# Side-chain changes in a nanobody designed against FolC

The target is the FolC bifunctional protein of Blattabacterium sp.

Target sequence: MVNKQLKKESYEKLHLVLGFVREKKVDKLLKHFPVESFYYFCQPNIDRKYSIYDLIILINKLFKNRDRINFYPSVIKAFLYAKSKASKNDLILISGSTFVVSEILLYYKNFFLTFE

Starting nanobody, numbered sequentially along the chain: QVQLVESGGGVVQAGGSLRLSCAASGSSSSPPAMAWYRQAPGNVRRLVAAIGAKGDRTNYEDSVRGRFTISRDNAENTVSLQMNSLKPEDTAIYYCNVYFLNLTRERIEDSWGQGTQVTVSS

This is the structural model for those sequences.
């Protein structure tokens, strides 16, 4: 579903803000995103988080080219960095966990919608 | 500014052992992750082994599992790679890779060592 929607969208670059809960099968989720995307990995501020420290180990195994991969402990810092790197015609997608979406909605509701 | 000092490379006979070491300095906190990569002639740099902050999470390339052991000493911020049962195909330049928390950017970044040659002769 998400992959089909992404293929229908008109954008130049895809920026992915991704944080997970500990139980998430991250490798299976990542197969749904374009390999050439820009990745901003983070951790939601909850006890069940997939720790960014553990995630670094997994991501280094899964990705041979790390030029487009960024690690931030904070959801908000990852999002703000992604926003600073995205151009007008780029798409920012927030995913991996509803807790990541919730943190951004709490502080930056307008940024959940990719507008000018 | 993080500085990396690698040691332990050299020439060894097939079936022998070597221990690589890499000390990280210039970081105020324990590195979130440390790893070893290698690059054989004509090939891209590939992950050999990685170890997490607590030392309890590790990953190994399939071809070295059971022969190589990654470990870290958090008091000295040192990562080591014990390489046993070495084969000629293990010949490569081995690179230390260390992550650190950049407090100013609140971002986790990494640094690379200069590389150390390991040569396994038959």
């Amino acid at each position: 579903m998400v992959n089909k929607q992404l293929k229908k969208e008109s954008y130049e670059k895809l920026h992915l803000v991704l944080g997970f809960v500990r139980e998430k099968k991250v490798d299976k989720l990542l197969k749904h995103f374009p390999v050439e995307s820009f990745y901003y990995f983070c951790q939601p501020n909850i006890d069940r988080k997939y720790s960014i420290y553990d995630l670094i180990i997994l991501i280094n195994k899964l990705f041979k080219n790390r030029d487009r991969i960024n690690f931030y402990p904070s959801v908000i810092k990852a999002f703000l960095y992604a926003k600073s790197k995205a151009s007008k015609n780029d798409l920012i997608l927030i995913s991996g966990s509803t807790f990541v979406v919730s943190e951004i909605l709490l502080y930056y509701k307008n940024f959940f919608l990719t507008f000018e | 500014q993080v500085q990396l000092v690698e040691s332990g490379g050299g020439v060894v006979q097939a079936g022998g052992s070597l221990r690589l070491s890499c000390a990280a300095s210039g970081s105020s906190s324990s590195p979130p992750a440390m790893a070893w990569y290698r690059q054989a002639p004509g090939n891209v740099r590939r992950l050999v082994a990685a170890i997490g902050a607590k030392g309890d999470r590790t990953n190994y390339e399939d071809s070295v599992r059971g022969r190589f052991t990654i470990s870290r000493d958090n008091a000295e911020n040192t990562v080591s790679l014990q390489m046993n049962s070495l084969k000629p195909e293990d010949t490569a330049i081995y690179y230390c890779n260390v992550y650190f928390l950049n407090l100013t950017r609140e971002r986790i970044e990494d640094s690379w060592g200069q590389g150390t040659q390991v040569t396994v002769s038959s």

No binding was measured, and every structure and effect described here is a computational prediction.

## 1. Asn97Tyr + Tyr99Thr + Ile108Phe

The Asn97Tyr + Tyr99Thr + Ile108Phe variant is predicted to be far less able to bind than the starting design, which remains the running best. Originally, these CDR3 residues supply hydrogen bonds to target Arg66 (Asn97 and Tyr99) and packing around target Ile56 and Phe71 (Tyr99 and Ile108). The variant has no reliable pose, and the loss cannot be assigned to one change.

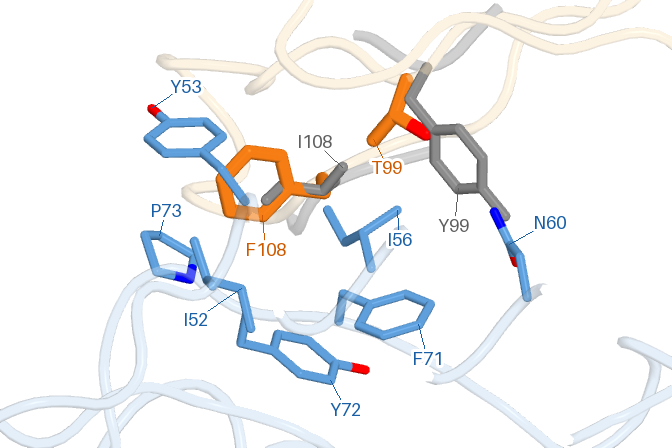
Ile108Phe and Tyr99Thr near target Ile52, Ile56 and Phe71, with old side chains gray, new ones orange and target residues blue. Throughout, dashed lines are the polar contacts of just the one model drawn; a bond that most other predictions lack is treated as absent in the text.

## 2. Pro32Ala + Asn97Gln + Tyr99Val

The interaction between the target and the Pro32Ala + Asn97Gln + Tyr99Val variant is expected to suffer greatly. Pro32, in CDR1, normally rests against target Tyr53, while binder Tyr99 reaches target Asn60 and Arg66. Valine has neither that reach nor a hydroxyl, which may contribute, but the placement is too uncertain to reveal new contacts.

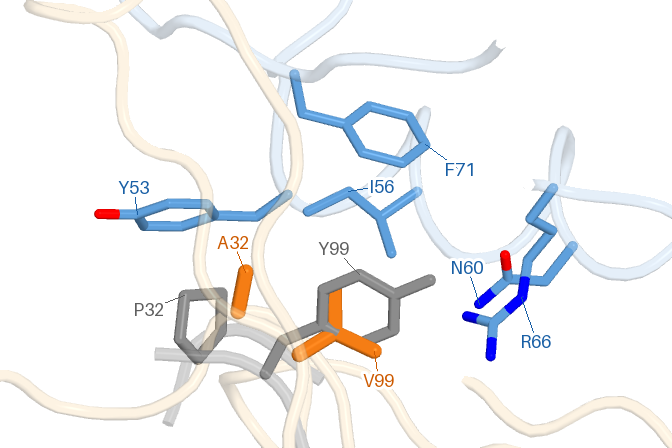
Tyr99Val and Pro32Ala, overlaid on the earlier pose, near target Tyr53, Ile56 and Arg66.

## 3. Ala53Asn + Glu106Asp

Under Ala53Asn + Glu106Asp, the modelled interface becomes stronger, and this variant becomes the running best. In CDR2, alanine only grazes target Tyr53, whereas the larger asparagine packs against it. In CDR3, the shorter Asp106 preserves both the packing and the salt bridge with target Lys77. The added packing is a plausible source of the gain, although neither change is tested alone.

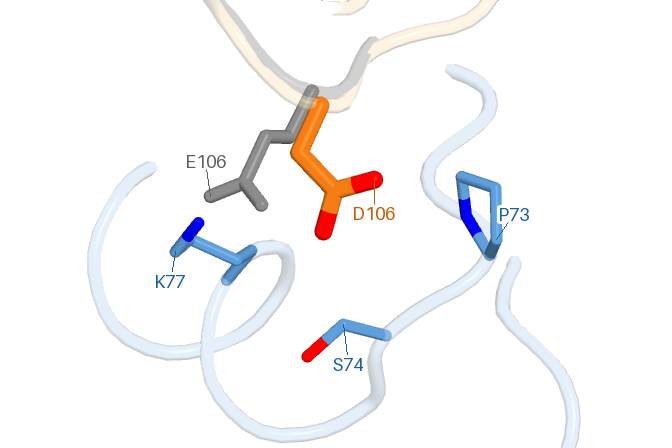
Glu106Asp beside target Pro73, Ser74 and Lys77.

## 4. Ala50Thr + Tyr99Gly + Leu101Phe

The Ala50Thr + Tyr99Gly + Leu101Phe variant is thought to be much less able to bind, and no dependable pose emerges. In the running best, Ala50 in CDR2 and Leu101 in CDR3 lightly touch target Ile57 and Pro73, respectively. Glycine removes the ring lying against target Ile56 and Phe71, perhaps leaving a cavity, though the two enlargements could also matter.

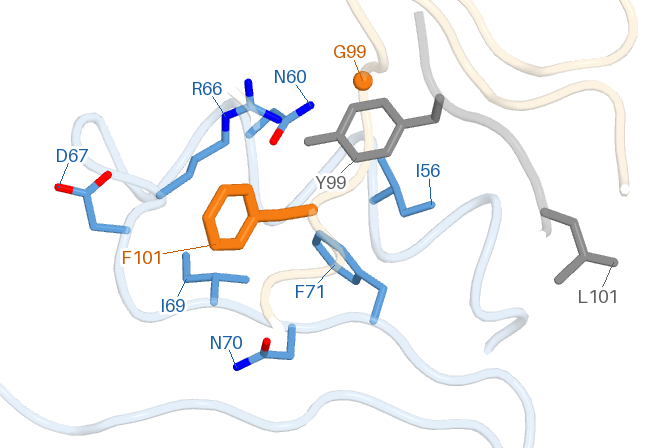
Tyr99Gly and Leu101Phe, overlaid on the earlier pose, near target Ile56, Arg66 and Phe71.

## 5. Pro31Asp + Pro32Ser + Arg107Ile

The target's interaction with the Pro31Asp + Pro32Ser + Arg107Ile variant is predicted to benefit, and all three changes are carried forward. In CDR1, Asp31 packs against target Tyr53 where proline had no lasting contact, while Ser32 loosens its hold on that ring. Binder Ala33 now meets target Tyr53 and Ile56, and binder Ala50 meets target Ile57, suggesting that removing the rigid prolines lets the nanobody settle against this helix.

In CDR3, Ile107 keeps arginine's packing on target Tyr81 but gives up contacts with target Asn70 and Tyr72. Binder Ile108 also loses target Ile56.

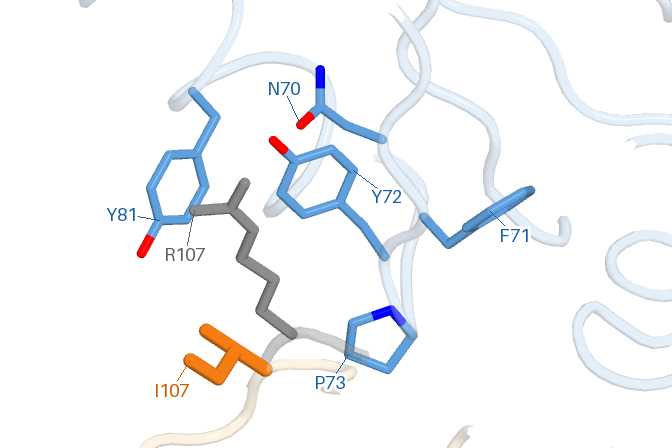
Arg107Ile near target Asn70, Tyr72 and Tyr81.

## 6. Arg57Gln + Tyr99Phe

With Arg57Gln + Tyr99Phe, the interface is expected to weaken. In CDR2, neutral Gln57 retains a hydrogen bond to target Tyr50 but cannot reproduce arginine's salt bridge with target Asp54. Binder Phe99 still lies against target Ile56 and Phe71 but lacks the hydroxyl that bonded to target Arg66. Either polar loss could be responsible.

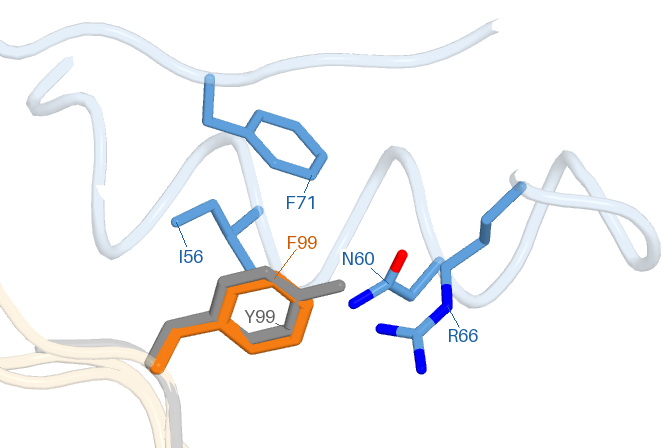
Tyr99Phe among target Ile56, Asn60, Arg66 and Phe71.

## 7. Ser32Arg + Ile51Glu + Asp106Thr

The Ser32Arg + Ile51Glu + Asp106Thr variant is predicted to leave the nanobody far less able to bind. Binder Ser32 and Ile51 previously just brushed target Tyr53 and Ile57, and threonine removes the charge paired with target Lys77. Glutamate may also disturb CDR2, since position 51 usually faces a nanobody's core. Without a trustworthy pose, these explanations remain conjecture.

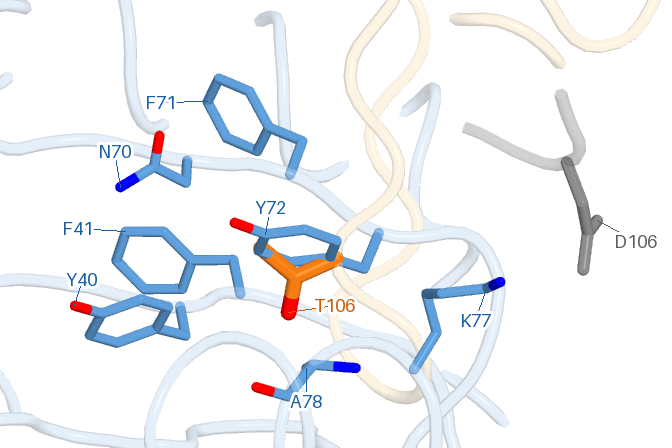
Asp106Thr, overlaid on the earlier pose, with target Tyr72, Lys77 and Ala78.

## 8. Phe100Tyr + Asp110Glu

The computed interaction between the target and the Phe100Tyr + Asp110Glu variant improves, making this the running best. The two CDR3 sites do little to explain why: Tyr100 only skims target Tyr53, as phenylalanine did, and Glu110 keeps the salt bridge with target Arg66.

The gain may reflect small shifts elsewhere. Binder Asn53 acquires a hydrogen bond to target Ser51, binder Asp106 gains a backbone hydrogen bond with target Lys77, and binder Arg46 moves away from the similarly charged target Lys64. Against this, binder Lys54 approaches target Arg22, and binder Ile107 leaves target Tyr81.

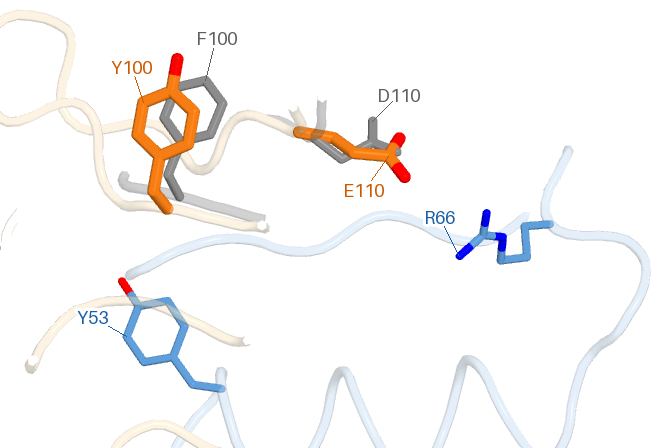
Asp110Glu and Phe100Tyr with target Arg66 and Tyr53.

## 9. Asp31Glu + Tyr99Ile

Under Asp31Glu + Tyr99Ile, the predicted interface becomes much weaker, with no credible pose. Binder Asp31 had provided packing and a backbone hydrogen bond at target Tyr53. Glutamate keeps the charge but lengthens the side chain. Isoleucine keeps position 99 hydrophobic, yet its branched shape may substitute poorly for a flat ring against target Ile56 and Phe71.

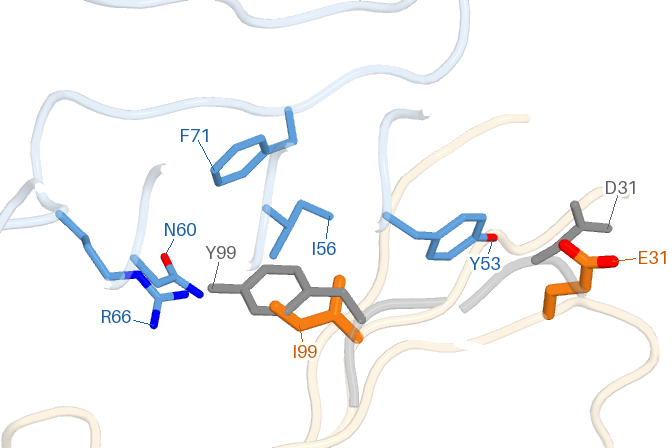
Tyr99Ile and Asp31Glu near target Tyr53, Ile56 and Phe71.

## 10. Gly52Pro + Tyr99Phe + Ile107Met

The Gly52Pro + Tyr99Phe + Ile107Met variant is thought to bind about as well as the running best, which is retained. Pro52, in CDR2, packs on target Ile57, which glycine scarcely touched, and Met107 extends to target Tyr72, Lys77 and Tyr81. These gains may offset binder Asn53's lost contacts with target Ser51 and Tyr53.

Binder Phe99 keeps the ring packing without the hydrogen bond to target Arg66. The hydroxyl therefore appears dispensable here, pointing tentatively to Arg57Gln as the cost in variant 6.

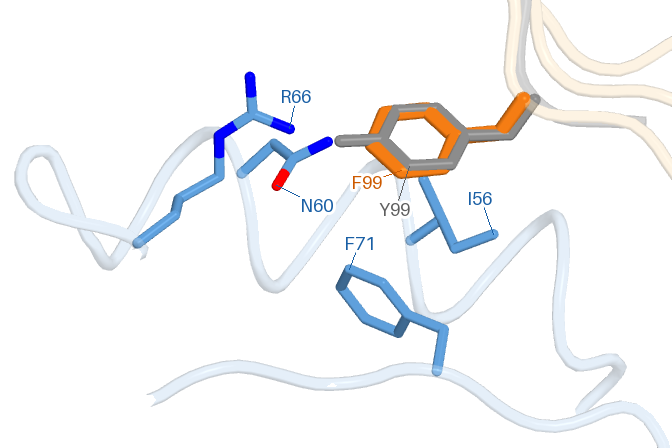
Tyr99Phe beside target Ile56, Arg66 and Phe71.

## 11. Ser32Trp + Asp106Pro

The interaction between the target and the Ser32Trp + Asp106Pro variant is expected to deteriorate sharply, and the complex cannot be placed reliably. Tryptophan may crowd CDR1 where serine only grazed target Tyr53. Proline removes the acid beside target Lys77 and constrains a stretch of CDR3 that had a backbone hydrogen bond with that residue.

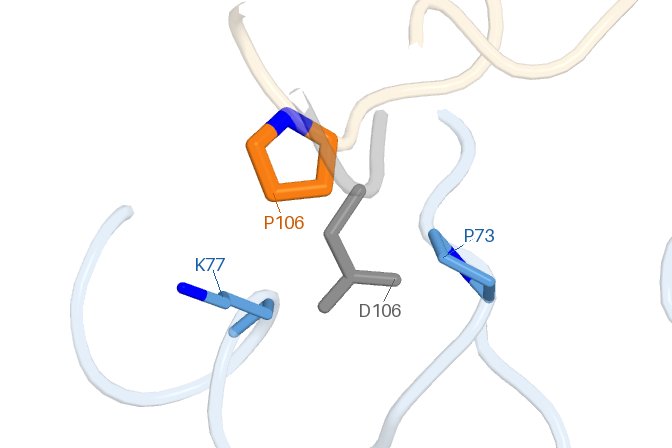
Asp106Pro beside target Pro73 and Lys77.

## 12. Asp31Ile + Lys54Asn

With Asp31Ile + Lys54Asn, the modelled interface becomes far weaker. Asn54, in CDR2, removes a positive charge near target Arg22, but any relief is outweighed. Binder Ile31 loses aspartate's hold on target Tyr53, binder Ala33 leaves target Tyr53 and Ile56, and binder Asn53 loses its bond to target Ser51. This side of the interface seems to loosen, despite new packing by binder Ile107.

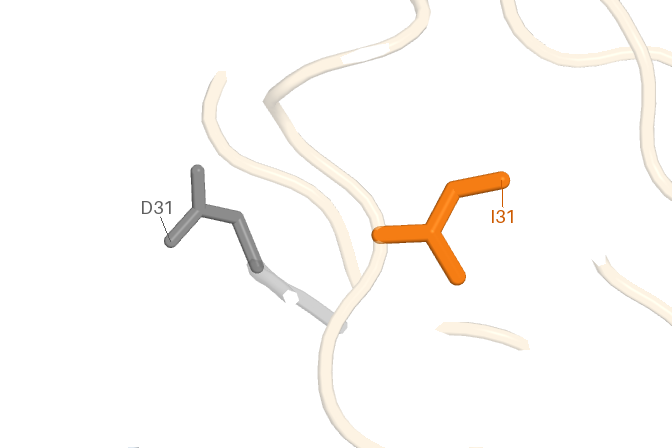
Asp31Ile, with the old binder overlaid on the new pose and no target residue near enough to draw.

## 13. Asp31Ser + Asn53His

The Asp31Ser + Asn53His variant is predicted to be less able to bind. Binder Ser31 still packs against target Tyr53, but the backbone hydrogen bond disappears. Binder His53 loses asparagine's bond to target Ser51 and makes only glancing contact with target Tyr53 and Asp54. Polarity alone seems insufficient here, and side-chain geometry probably matters too.

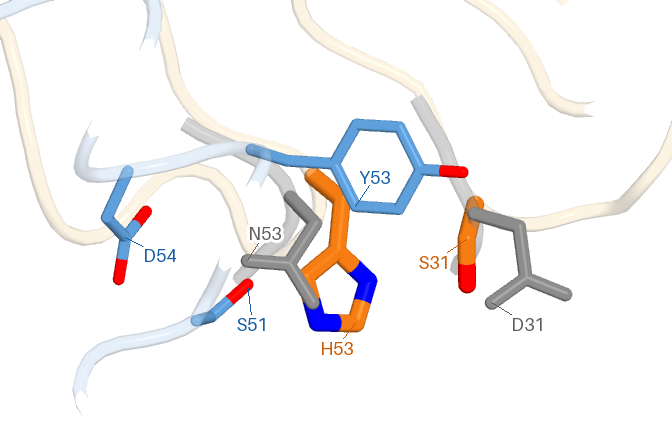
Asn53His and Asp31Ser near target Ser51, Tyr53 and Asp54.

## 14. Ser30Thr + Tyr99His

The predicted interaction between the target and the Ser30Thr + Tyr99His variant is essentially unaffected, so the running best stands. Thr30, in CDR1, gives up only a marginal contact with target Tyr53. Binder His99 retains packing on target Ile56 while losing target Phe71 and the bond to target Arg66. As with phenylalanine, a flat ring may be enough to occupy this site.

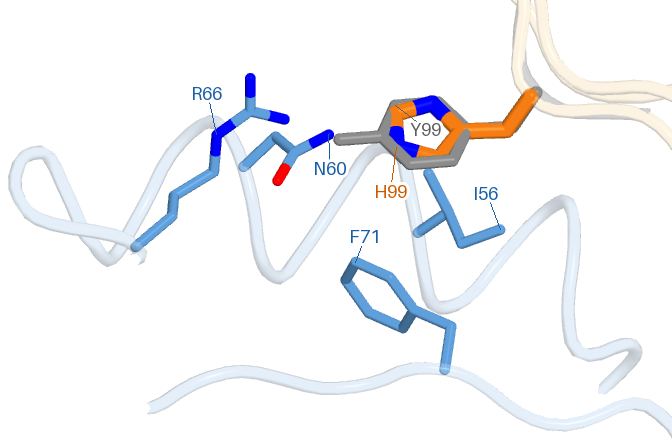
Tyr99His among target Ile56, Asn60, Arg66 and Phe71.

## 15. Asp31Leu + Asn53Ser

Under Asp31Leu + Asn53Ser, the interface is expected to weaken greatly. Neither new residue keeps a persistent contact, so the hydrogen bonds to target Tyr53 and Ser51 are gone. Binder Ala33, Leu47 and Ala50 also lose packing along the same target helix. Binder Ser32 now rests on target Tyr53, but apparently cannot compensate.

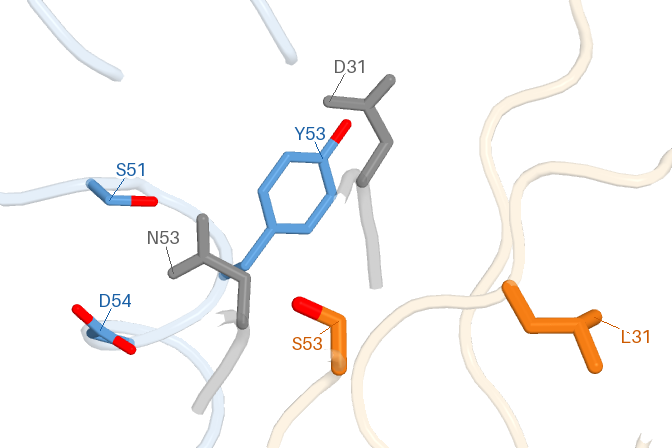
Asn53Ser and Asp31Leu near target Ser51, Tyr53 and Asp54.

## 16. Ala50Leu + Asp106Pro

The Ala50Leu + Asp106Pro variant is thought to be far less able to bind and yields no reliable pose. Binder Ala50 already packs against target Ile57, so leucine may not fit. Proline again alters the backbone and charge beside target Lys77. Both variants containing it fare badly, but each also carries a bulky second change.

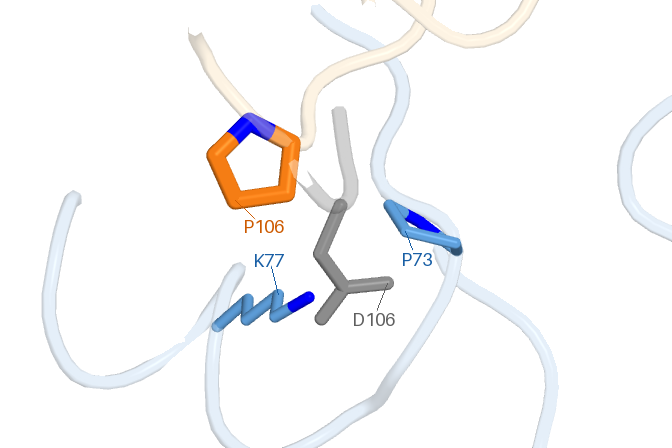
Asp106Pro with target Pro73 and Lys77.

## 17. Asp31Tyr + Ile107Leu

The target's interaction with the Asp31Tyr + Ile107Leu variant is predicted to suffer severely. Binder Leu107 packs against target Tyr72, Lys77 and Tyr81, improving on isoleucine's faint contacts. However, binder Tyr31 loses target Tyr53, and CDR2 loses hydrogen bonds to target Ser51 and the backbone of target Arg22. Because methionine made the same contacts at 107 in a tolerated variant, position 31 is the likelier cause.

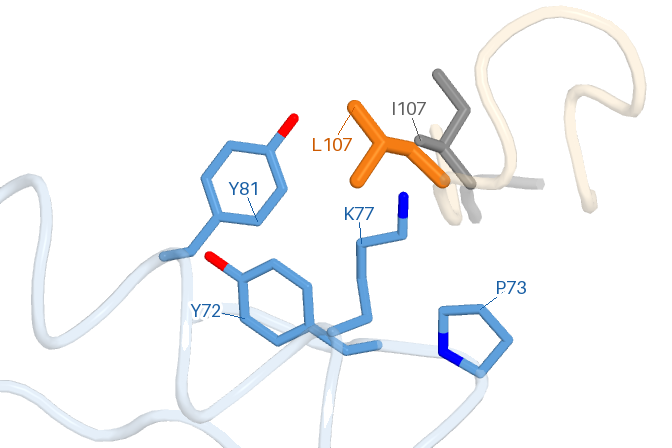
Ile107Leu near target Tyr72, Pro73, Lys77 and Tyr81.

## What the predictions favor

The best design overall is variant 8, carrying Pro31Asp + Pro32Ser + Ala53Asn + Phe100Tyr + Glu106Asp + Arg107Ile + Asp110Glu. Its interface is modelled with confidence, and it is predicted to bind far better than the starting design.

Final sequence: QVQLVESGGGVVQAGGSLRLSCAASGSSSSDSAMAWYRQAPGNVRRLVAAIGNKGDRTNYEDSVRGRFTISRDNAENTVSLQMNSLKPEDTAIYYCNVYYLNLTRDIIEESWGQGTQVTVSS

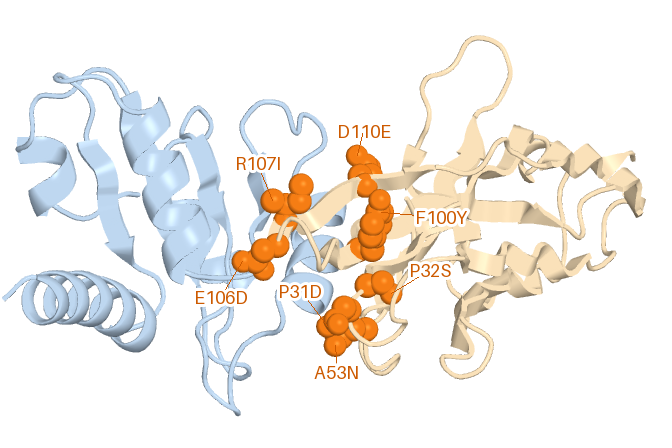
The final complex, with the target pale blue, the binder pale orange and side chains that differ from the start as orange spheres.

Since changes always come in combination, individual preferences are inferences. Along the target helix bearing Tyr53 and Ile57, the predictions favor compact binder residues: Asp31 and Asn53 for packing and hydrogen bonds, and Ser32, Ala33 and Ala50 for a close approach. Against target Ile56 and Phe71, they favor an aromatic ring at binder position 99, with Ile108 covering the neighboring hydrophobic patch around target Pro73. Complementary charges complete the interface, with binder Arg57 facing target Asp54, Glu110 facing target Arg66, and Asp106 beside target Lys77. Binder position 107 appears more permissive.

The predictions argue against non-aromatic residues at binder position 99, large hydrophobic ones at 31, added bulk at 32 or 50, proline at 106 and loss of the positive charge at 57. Extra packing at position 107 does not appear to make up for a loosened hold around target Tyr53.